Student: A phenylalanine on one of the target's helices sits beside a strand where the binder docks. The target is a thioesterase from Actinomycetes, and the binder is a 65-residue miniprotein.

Target sequence: MTTIPAYEQVASLPTVHEHVVGPEHLDENRHMNIAHYFTFGGSAIWARHQRDLAMADTYITERGLTTFTAEQHLRYLGESVEGDRLGVSVVVVDRADKVLHVAALITNHTRRELSCVMEAVTVHVDFGTRRPVPFPDDVAAVLDAAIAGDRPAWELPLSGGLGVRR

Starting binder: MKITITAPPGTTTTQTFRDEEDGSEVEVTVTYNDDGDFELTIKQLTPAAPLDVELVIYLPRRRRR

This is the structural model for those sequences.
Amino acid sequence: MTTIPAYEQVASLPTVHEHVVGPEHLDENRHMNIAHYFTFGGSAIWARHQRDLAMADTYITERGLTTFTAEQHLRYLGESVEGDRLGVSVVVVDRADKVLHVAALITNHTRRELSCVMEAVTVHVDFGTRRPVPFPDDVAAVLDAAIAGDRPAWELPLSGGLGVRR
Amino acid sequence: MKITITAPPGTTTTQTFRDEEDGSEVEVTVTYNDDGDFELTIKQLTPAAPLDVELVIYLPRRRRR
């Protein structure tokens, strides 16, 4: 069981995306439907690939390479209501030759709490063959730098059930 | 594929869903953990297939905390 970090810890992480909960997000209980955390987390993870991890849209068309998600885990910690301000931060947790583990932490700044932790394990593949292949050396170097640069001084609230296996 | 989940409190359910277009299968597990948090795991069962999932989640009304 992982200790939930304090708001001040998660709020210190760089923000990839921000959202304001609107009426279109609400369920019948006037809370944000928790499926939106999945969408917000996934969008932010994709944005990190595009901006920082050298796996932008052109990665497929120019190099014939991509990632396929193998497994995801979401832990829903708190509800959000209309008007709440959410921030999504992304941490590149670890990698192996063909596998990447990433986490998105969704923080509610209005309520001052961590609201959701989303994890994804993805497999790096040749787009044409759909076979797992190692990250090219240039991408691997970028991923290793991101792993080192993203790591906070405090323990990430990960499930323990997902990860890179060697 | 579109996955619809109903998650009653105090249960753990595991269901398999099949994408009708490419035949890939995903396993979805829904549970409440020991701290009472809602957890969702989505696992691609077909190694060479992308995981492309749209979630629709219905939760029953419950007391906060």

Tutor: That is the target's Phe38, which meets the binder's Ile42 and Leu55. Nearby, the binder's fourth strand pairs with the target's strand from Ala70 to Tyr76. All structures and outcomes here are computed predictions, untested by experiment. Each mutant alters the binder and is compared with the best design so far.

Student: Is it bad news to change glutamate 39 to tryptophan, leucine 40 to arginine and leucine 51 to tyrosine?

Tutor: Yes, very bad news for predicted binding. Originally, Glu39 hydrogen-bonds to the target's His73 and lies against Arg75, Leu40 pairs backbones with the target's Leu74, and loop residue Leu51 rests on the target's Thr69 and Gln72. The mutant cannot be placed reliably, and no single substitution can be blamed.

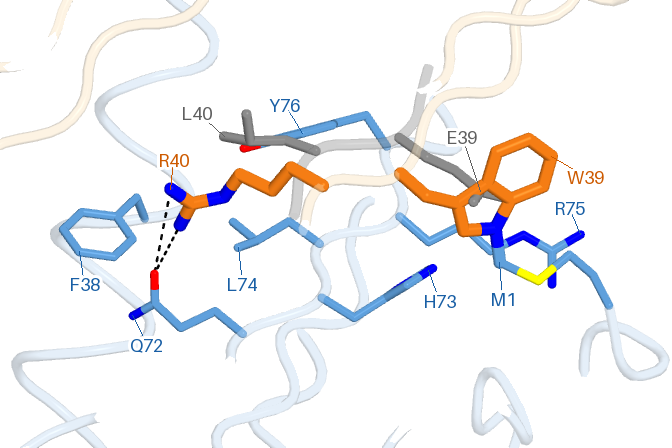
Leucine 40 to arginine and glutamate 39 to tryptophan near the target's His73, Leu74 and Arg75, with old side chains gray, new ones orange and target residues blue. Each close-up shows one of several predicted models, with close polar atoms joined by dashes; the text goes by what most predictions agree on, which may be fewer bonds.

Student: Is my colleague right that glutamate 39 to lysine, leucine 40 to asparagine and leucine 59 to phenylalanine weaken binding?

Tutor: Yes, predicted binding is far poorer, again without a dependable arrangement. Loop residue Leu59 only grazes the target's Glu28 and Ile34, so I suspect the substitutions in the pairing strand more.

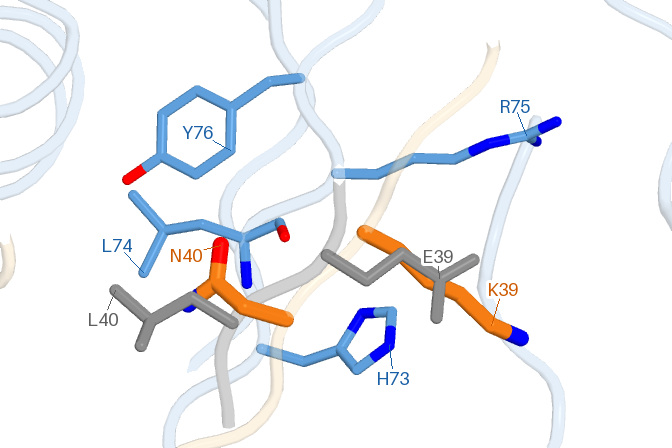
Leucine 40 to asparagine and glutamate 39 to lysine near the target's His73, Leu74 and Arg75.

Student: Do glutamate 39 to lysine and lysine 43 to arginine disrupt association?

Tutor: Yes, modelled association suffers, and the docking is uncertain. Lys43 lies against the target's Glu71, and arginine preserves its charge. Position 39, however, turns positive beside the target's Arg75, which may repel it.

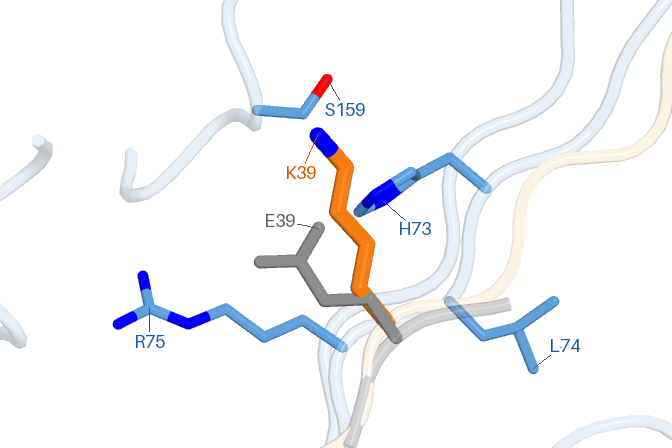
Glutamate 39 to lysine, overlaid on the earlier pose, near the target's His73 and Arg75.

Student: Are isoleucine 42 to leucine and arginine 61 to tyrosine bad news?

Tutor: No, neither good nor bad in the prediction. Leu42 keeps the backbone hydrogen bond to the target's Gln72 but loses the packing on its Phe38. Tyr61 gives up a loop contact with the target's Asn29, while the binder's Arg62 gains a hydrogen bond to the target's His31, perhaps compensating. The starting design stays.

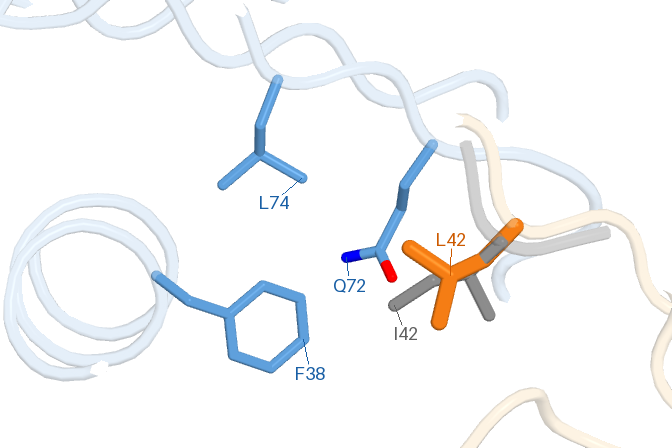
Isoleucine 42 to leucine near the target's Phe38, Gln72 and Leu74.

Student: Does binding get poorer with lysine 43 to leucine and glutamine 44 to proline?

Tutor: Yes, far poorer by prediction, with no trustworthy placement. Gln44 pairs backbones with the target's Ala70. Proline lacks an amide hydrogen and fits strands badly, so it may break that pairing, though removing the positive charge beside the target's Glu71 could also matter.

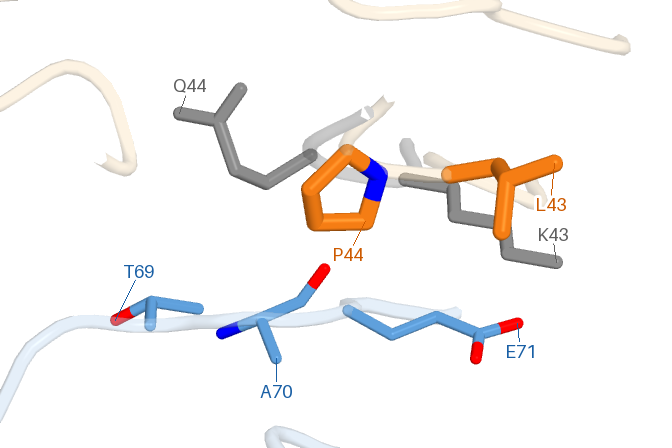
Glutamine 44 to proline and lysine 43 to leucine, overlaid on the earlier pose, near the target's Ala70 and Glu71.

Student: Does glutamate 39 to lysine alone disrupt association?

Tutor: Yes, predicted association is weaker, and this substitution suffices to make the docking uncertain. Lysine probably cannot replace glutamate's hydrogen bond to the target's His73, and its charge is unsuited to neighboring Arg75.

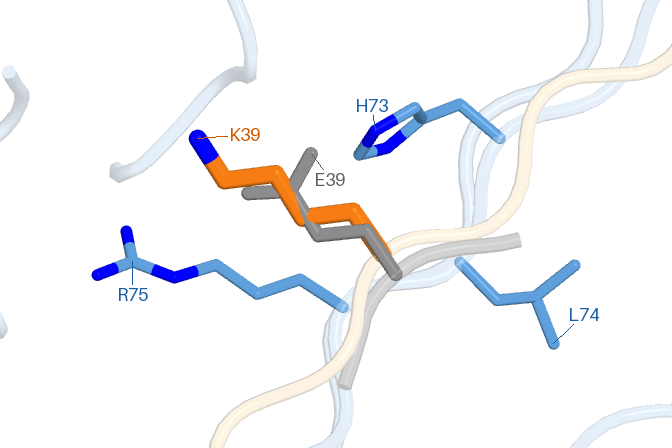
Glutamate 39 to lysine, overlaid on the earlier pose, beside the target's His73, Leu74 and Arg75.

Student: Is glutamate 39 to aspartate bad news?

Tutor: Yes, it is predicted to be. Asp39 still touches the target's His73 but loses the hydrogen bond and the contact with Arg75. The binder's Ile57 also loses its backbone hydrogen bond to the target's Asn33. Aspartate is one carbon shorter, so reach seems to matter as well as charge.

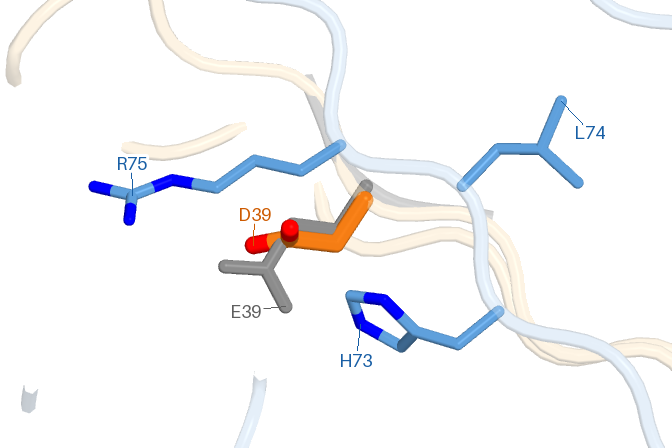
Glutamate 39 to aspartate beside the target's His73 and Arg75.

Student: My colleague expects poorer binding from asparagine 33 to threonine, leucine 55 to methionine and arginine 64 to methionine. Is that so?

Tutor: Yes, the prediction agrees. In the binder's fifth strand, Met55 meets the target's Phe38 as leucine does, and the other positions have no lasting target contact before or after. The contacts leave this decline unexplained.

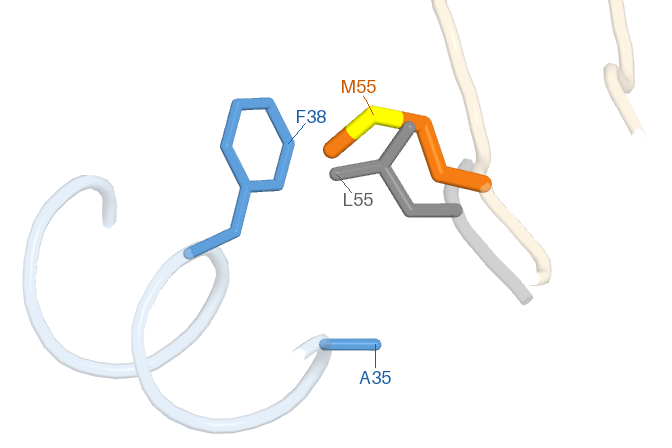
Leucine 55 to methionine near the target's Ala35 and Phe38.

Student: Do valine 53 to tyrosine and leucine 55 to tyrosine disrupt association?

Tutor: Yes, computed association weakens. Tyr55 still meets the target's Phe38, while position 53 loses its faint touch there. The binder shifts: its Ile57 moves onto that ring and away from the target's Asn33 and Ala35, and its Leu51 leaves the target's Gln72. The tyrosines may be too bulky against this helix.

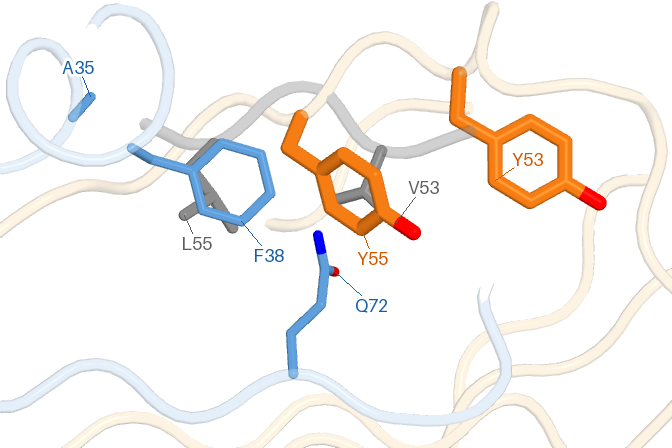
Leucine 55 to tyrosine and valine 53 to tyrosine near the target's Ala35, Phe38 and Gln72.

Student: Are isoleucine 42 to phenylalanine and lysine 43 to tyrosine bad news?

Tutor: Yes, predicted binding is much worse, and no convincing complex emerges. A ring at 42 might crowd the target's Phe38, and tyrosine removes the positive charge near its Glu71. Either could be responsible.

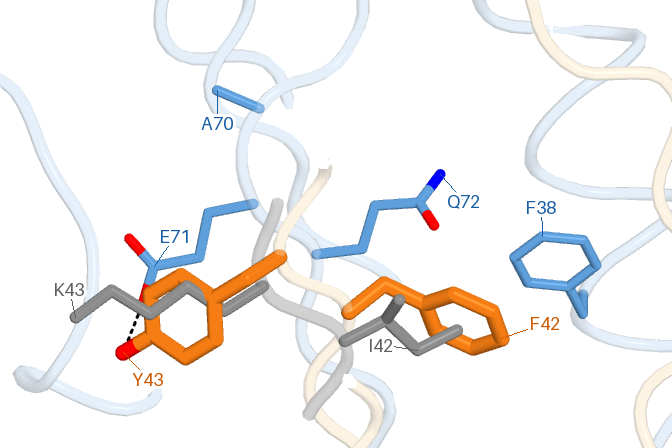
Isoleucine 42 to phenylalanine and lysine 43 to tyrosine near the target's Phe38, Glu71 and Gln72.

Student: Is binding poorer with asparagine 33 to aspartate and alanine 48 to aspartate?

Tutor: No, predicted binding is comparable. Position 33 stays out of contact. In the loop, Asp48 keeps the backbone hydrogen bond to the target's Arg130 but loses alanine's packing and forms no salt bridge. The binder's Phe38 and Leu40 gain contacts with the target's Leu74 and Phe38, respectively. These substitutions are not kept.

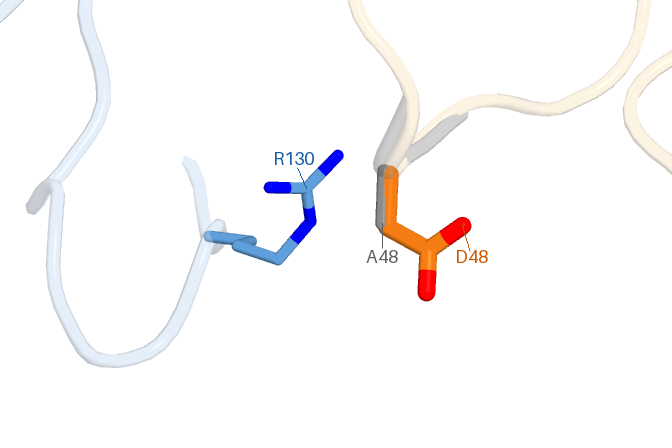
Alanine 48 to aspartate beside the target's Arg130.

Student: Does leucine 55 to isoleucine disrupt association?

Tutor: Yes, modelled association is weaker. Ile55 loses the target's Phe38 and only brushes its Ala35, while the binder's Ile57 loses the target's Asn33 and Ala35. Isoleucine branches nearer the backbone, so shape seems to count, beyond being hydrophobic.

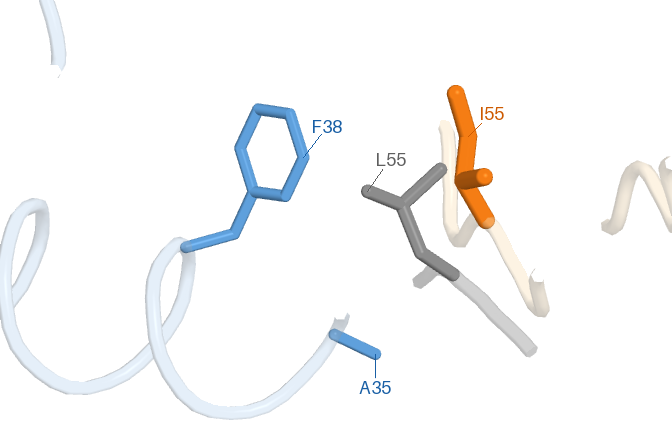
Leucine 55 to isoleucine near the target's Ala35 and Phe38.

Student: Are isoleucine 3 to valine, alanine 48 to threonine and valine 56 to glutamate bad news?

Tutor: No, they are good news for predicted binding, and this becomes the best design so far. Thr48 keeps both the backbone hydrogen bond and the packing with the target's Arg130, while positions 3 and 56 stay out of steady contact. The binder's Phe38 gains the target's Leu74, and Leu51 loses the target's Gln72. The contacts don't reveal which substitution helps.

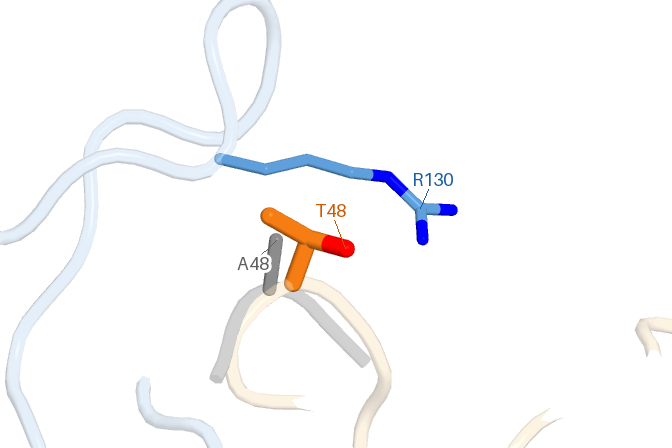
Alanine 48 to threonine beside the target's Arg130.

Student: Does that design bind more poorly with glutamine 44 to arginine?

Tutor: No, computed binding is similar, and glutamine stays. Arg44 preserves the backbone bond and packing with the target's Ala70, plausibly because it too is long and flexible. The binder's Leu51 gains contacts with the target's Glu71 and Gln72, without evident benefit.

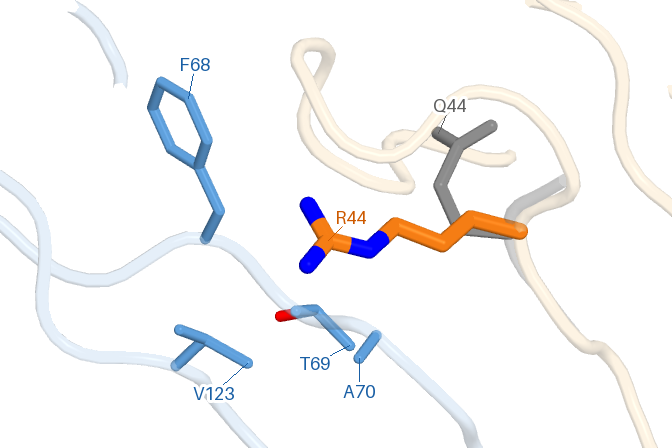
Glutamine 44 to arginine near the target's Phe68, Thr69 and Ala70.

Student: Does the binder's phenylalanine 38 to valine disrupt association?

Tutor: No, it promotes predicted association and is carried forward. Val38 gives up the target's Ile34 and Leu74 but retains backbone pairing and packing with Tyr76. The binder's Asp35 and Asp37 now both form salt bridges with the target's Arg75. A small, strand-favoring side chain may let this end settle better.

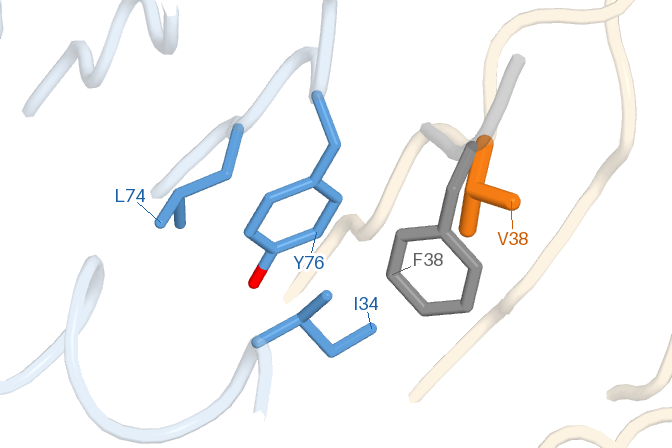
The binder's phenylalanine 38 to valine near the target's Ile34, Leu74 and Tyr76.

Student: Is glutamine 44 to phenylalanine bad news?

Tutor: Yes, predicted binding falls. Phe44 keeps its hold on the target's Ala70 and spreads onto Thr69 and Gln72, but the binder's Leu51 loses those same residues. The ring appears to displace a useful neighbor.

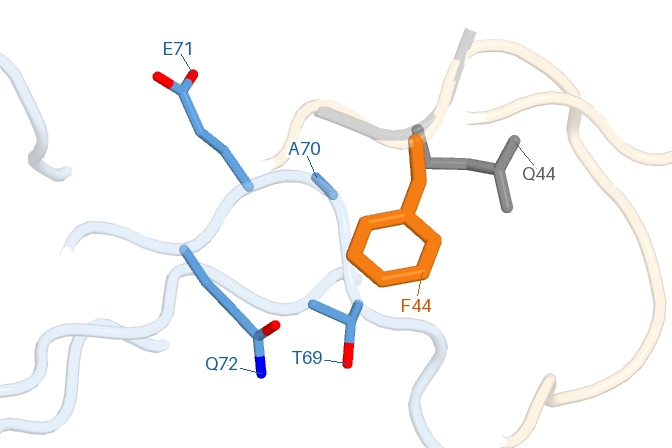
Glutamine 44 to phenylalanine near the target's Thr69, Ala70 and Gln72.

Student: Is my colleague right to expect poorer binding from aspartate 35 to phenylalanine and aspartate 37 to glutamate?

Tutor: No, predicted binding is stronger, and both join the best design so far. Glu37 maintains the salt bridge to the target's Arg75, though not the packing, while Phe35 in the loop loses its bridge and only skims that arginine. Glutamate's longer reach might suit the strand better, but the contacts don't explain the gain or separate the substitutions.

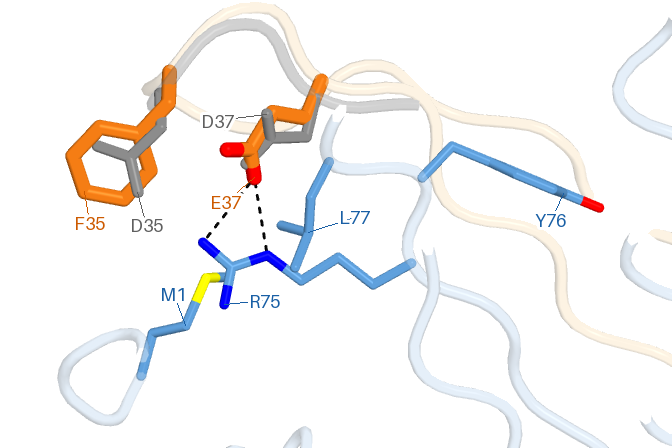
Aspartate 37 to glutamate and aspartate 35 to phenylalanine near the target's Met1, Arg75 and Leu77.

Student: Do phenylalanine 35 to lysine, proline 50 to alanine and leucine 55 to tyrosine disrupt association?

Tutor: Yes, severely in the model. Lys35 has no lasting target contact, and Ala50 still meets the target's Phe68. Leu55 by now rests on the target's Ala35 and Phe38, but tyrosine keeps only Phe38. The binder's Thr48 and Leu51 lose packing on the target's Arg130 and Gln72, respectively. Tyrosine at 55 is again suspect, though never tried alone.

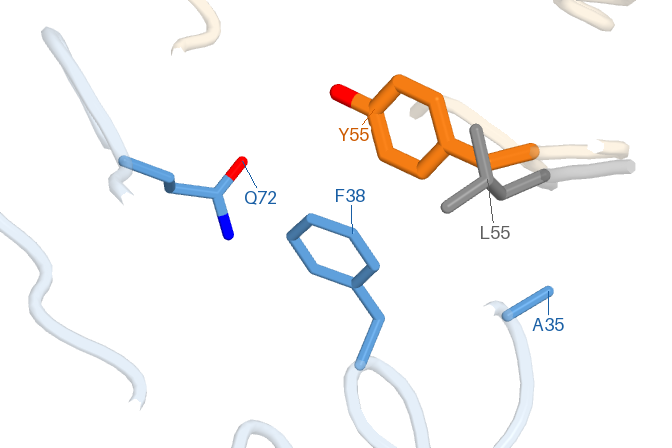
Leucine 55 to tyrosine near the target's Ala35, Phe38 and Gln72.

Student: Is proline 50 to isoleucine bad news?

Tutor: Yes, predicted binding drops. Proline sits against the target's Phe68, whereas isoleucine hardly reaches it, and the binder's Leu51 loses the target's Gln72. Proline's compact, rigid ring probably helps position this loop.

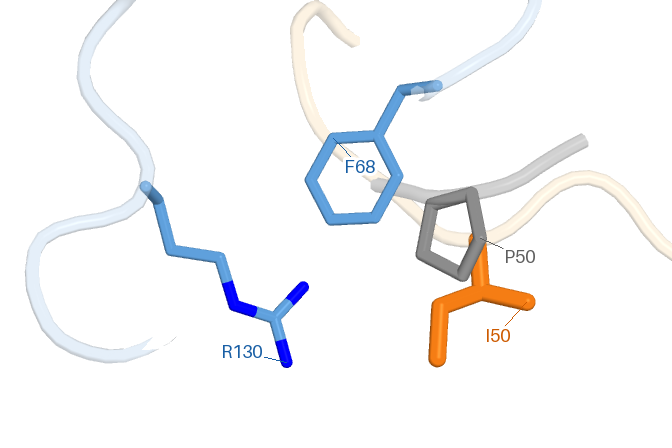
Proline 50 to isoleucine near the target's Phe68 and Arg130.

Student: Which design is best overall?

Tutor: The one combining isoleucine 3 to valine, aspartate 35 to phenylalanine, aspartate 37 to glutamate, phenylalanine 38 to valine, alanine 48 to threonine and valine 56 to glutamate. Its predicted binding is far better than the starting design's, and its interface is confidently modelled.

Final binder: MKVTITAPPGTTTTQTFRDEEDGSEVEVTVTYNDFGEVELTIKQLTPTAPLDVELEIYLPRRRRR

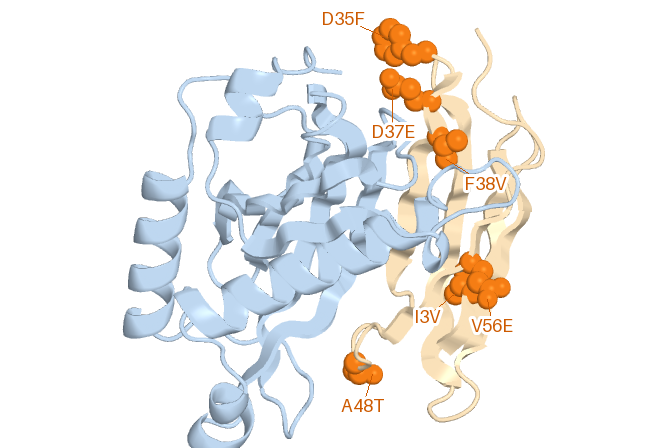
The final complex, with the target pale blue, the binder pale orange and side chains that differ from the start as orange spheres.

Student: So what does this target want from a binder?

Tutor: The predictions favor an unbroken strand, with binder positions 38, 40, 42 and 44 pairing with the target's Tyr76, Leu74, Gln72 and Ala70. Along it they favor valine at 38, a flexible polar side chain at 44, an acid at 37 for the target's Arg75, and glutamate at 39 to reach its His73.

Against the target's helix, they favor aliphatic side chains: binder Ile42, Val53 and especially Leu55 on Phe38, with Ile57 and Leu59 on Ile34. In the binder's loop, Thr48, Pro50 and Leu51 cover the target's Arg130, Phe68 and Thr69, respectively.

They disfavor lysine or aspartate at binder position 39, phenylalanine at 44, and isoleucine at 50 or 55. Proline in the pairing strand and aromatic rings at 42 or 55 also look risky, though those appear only alongside other substitutions.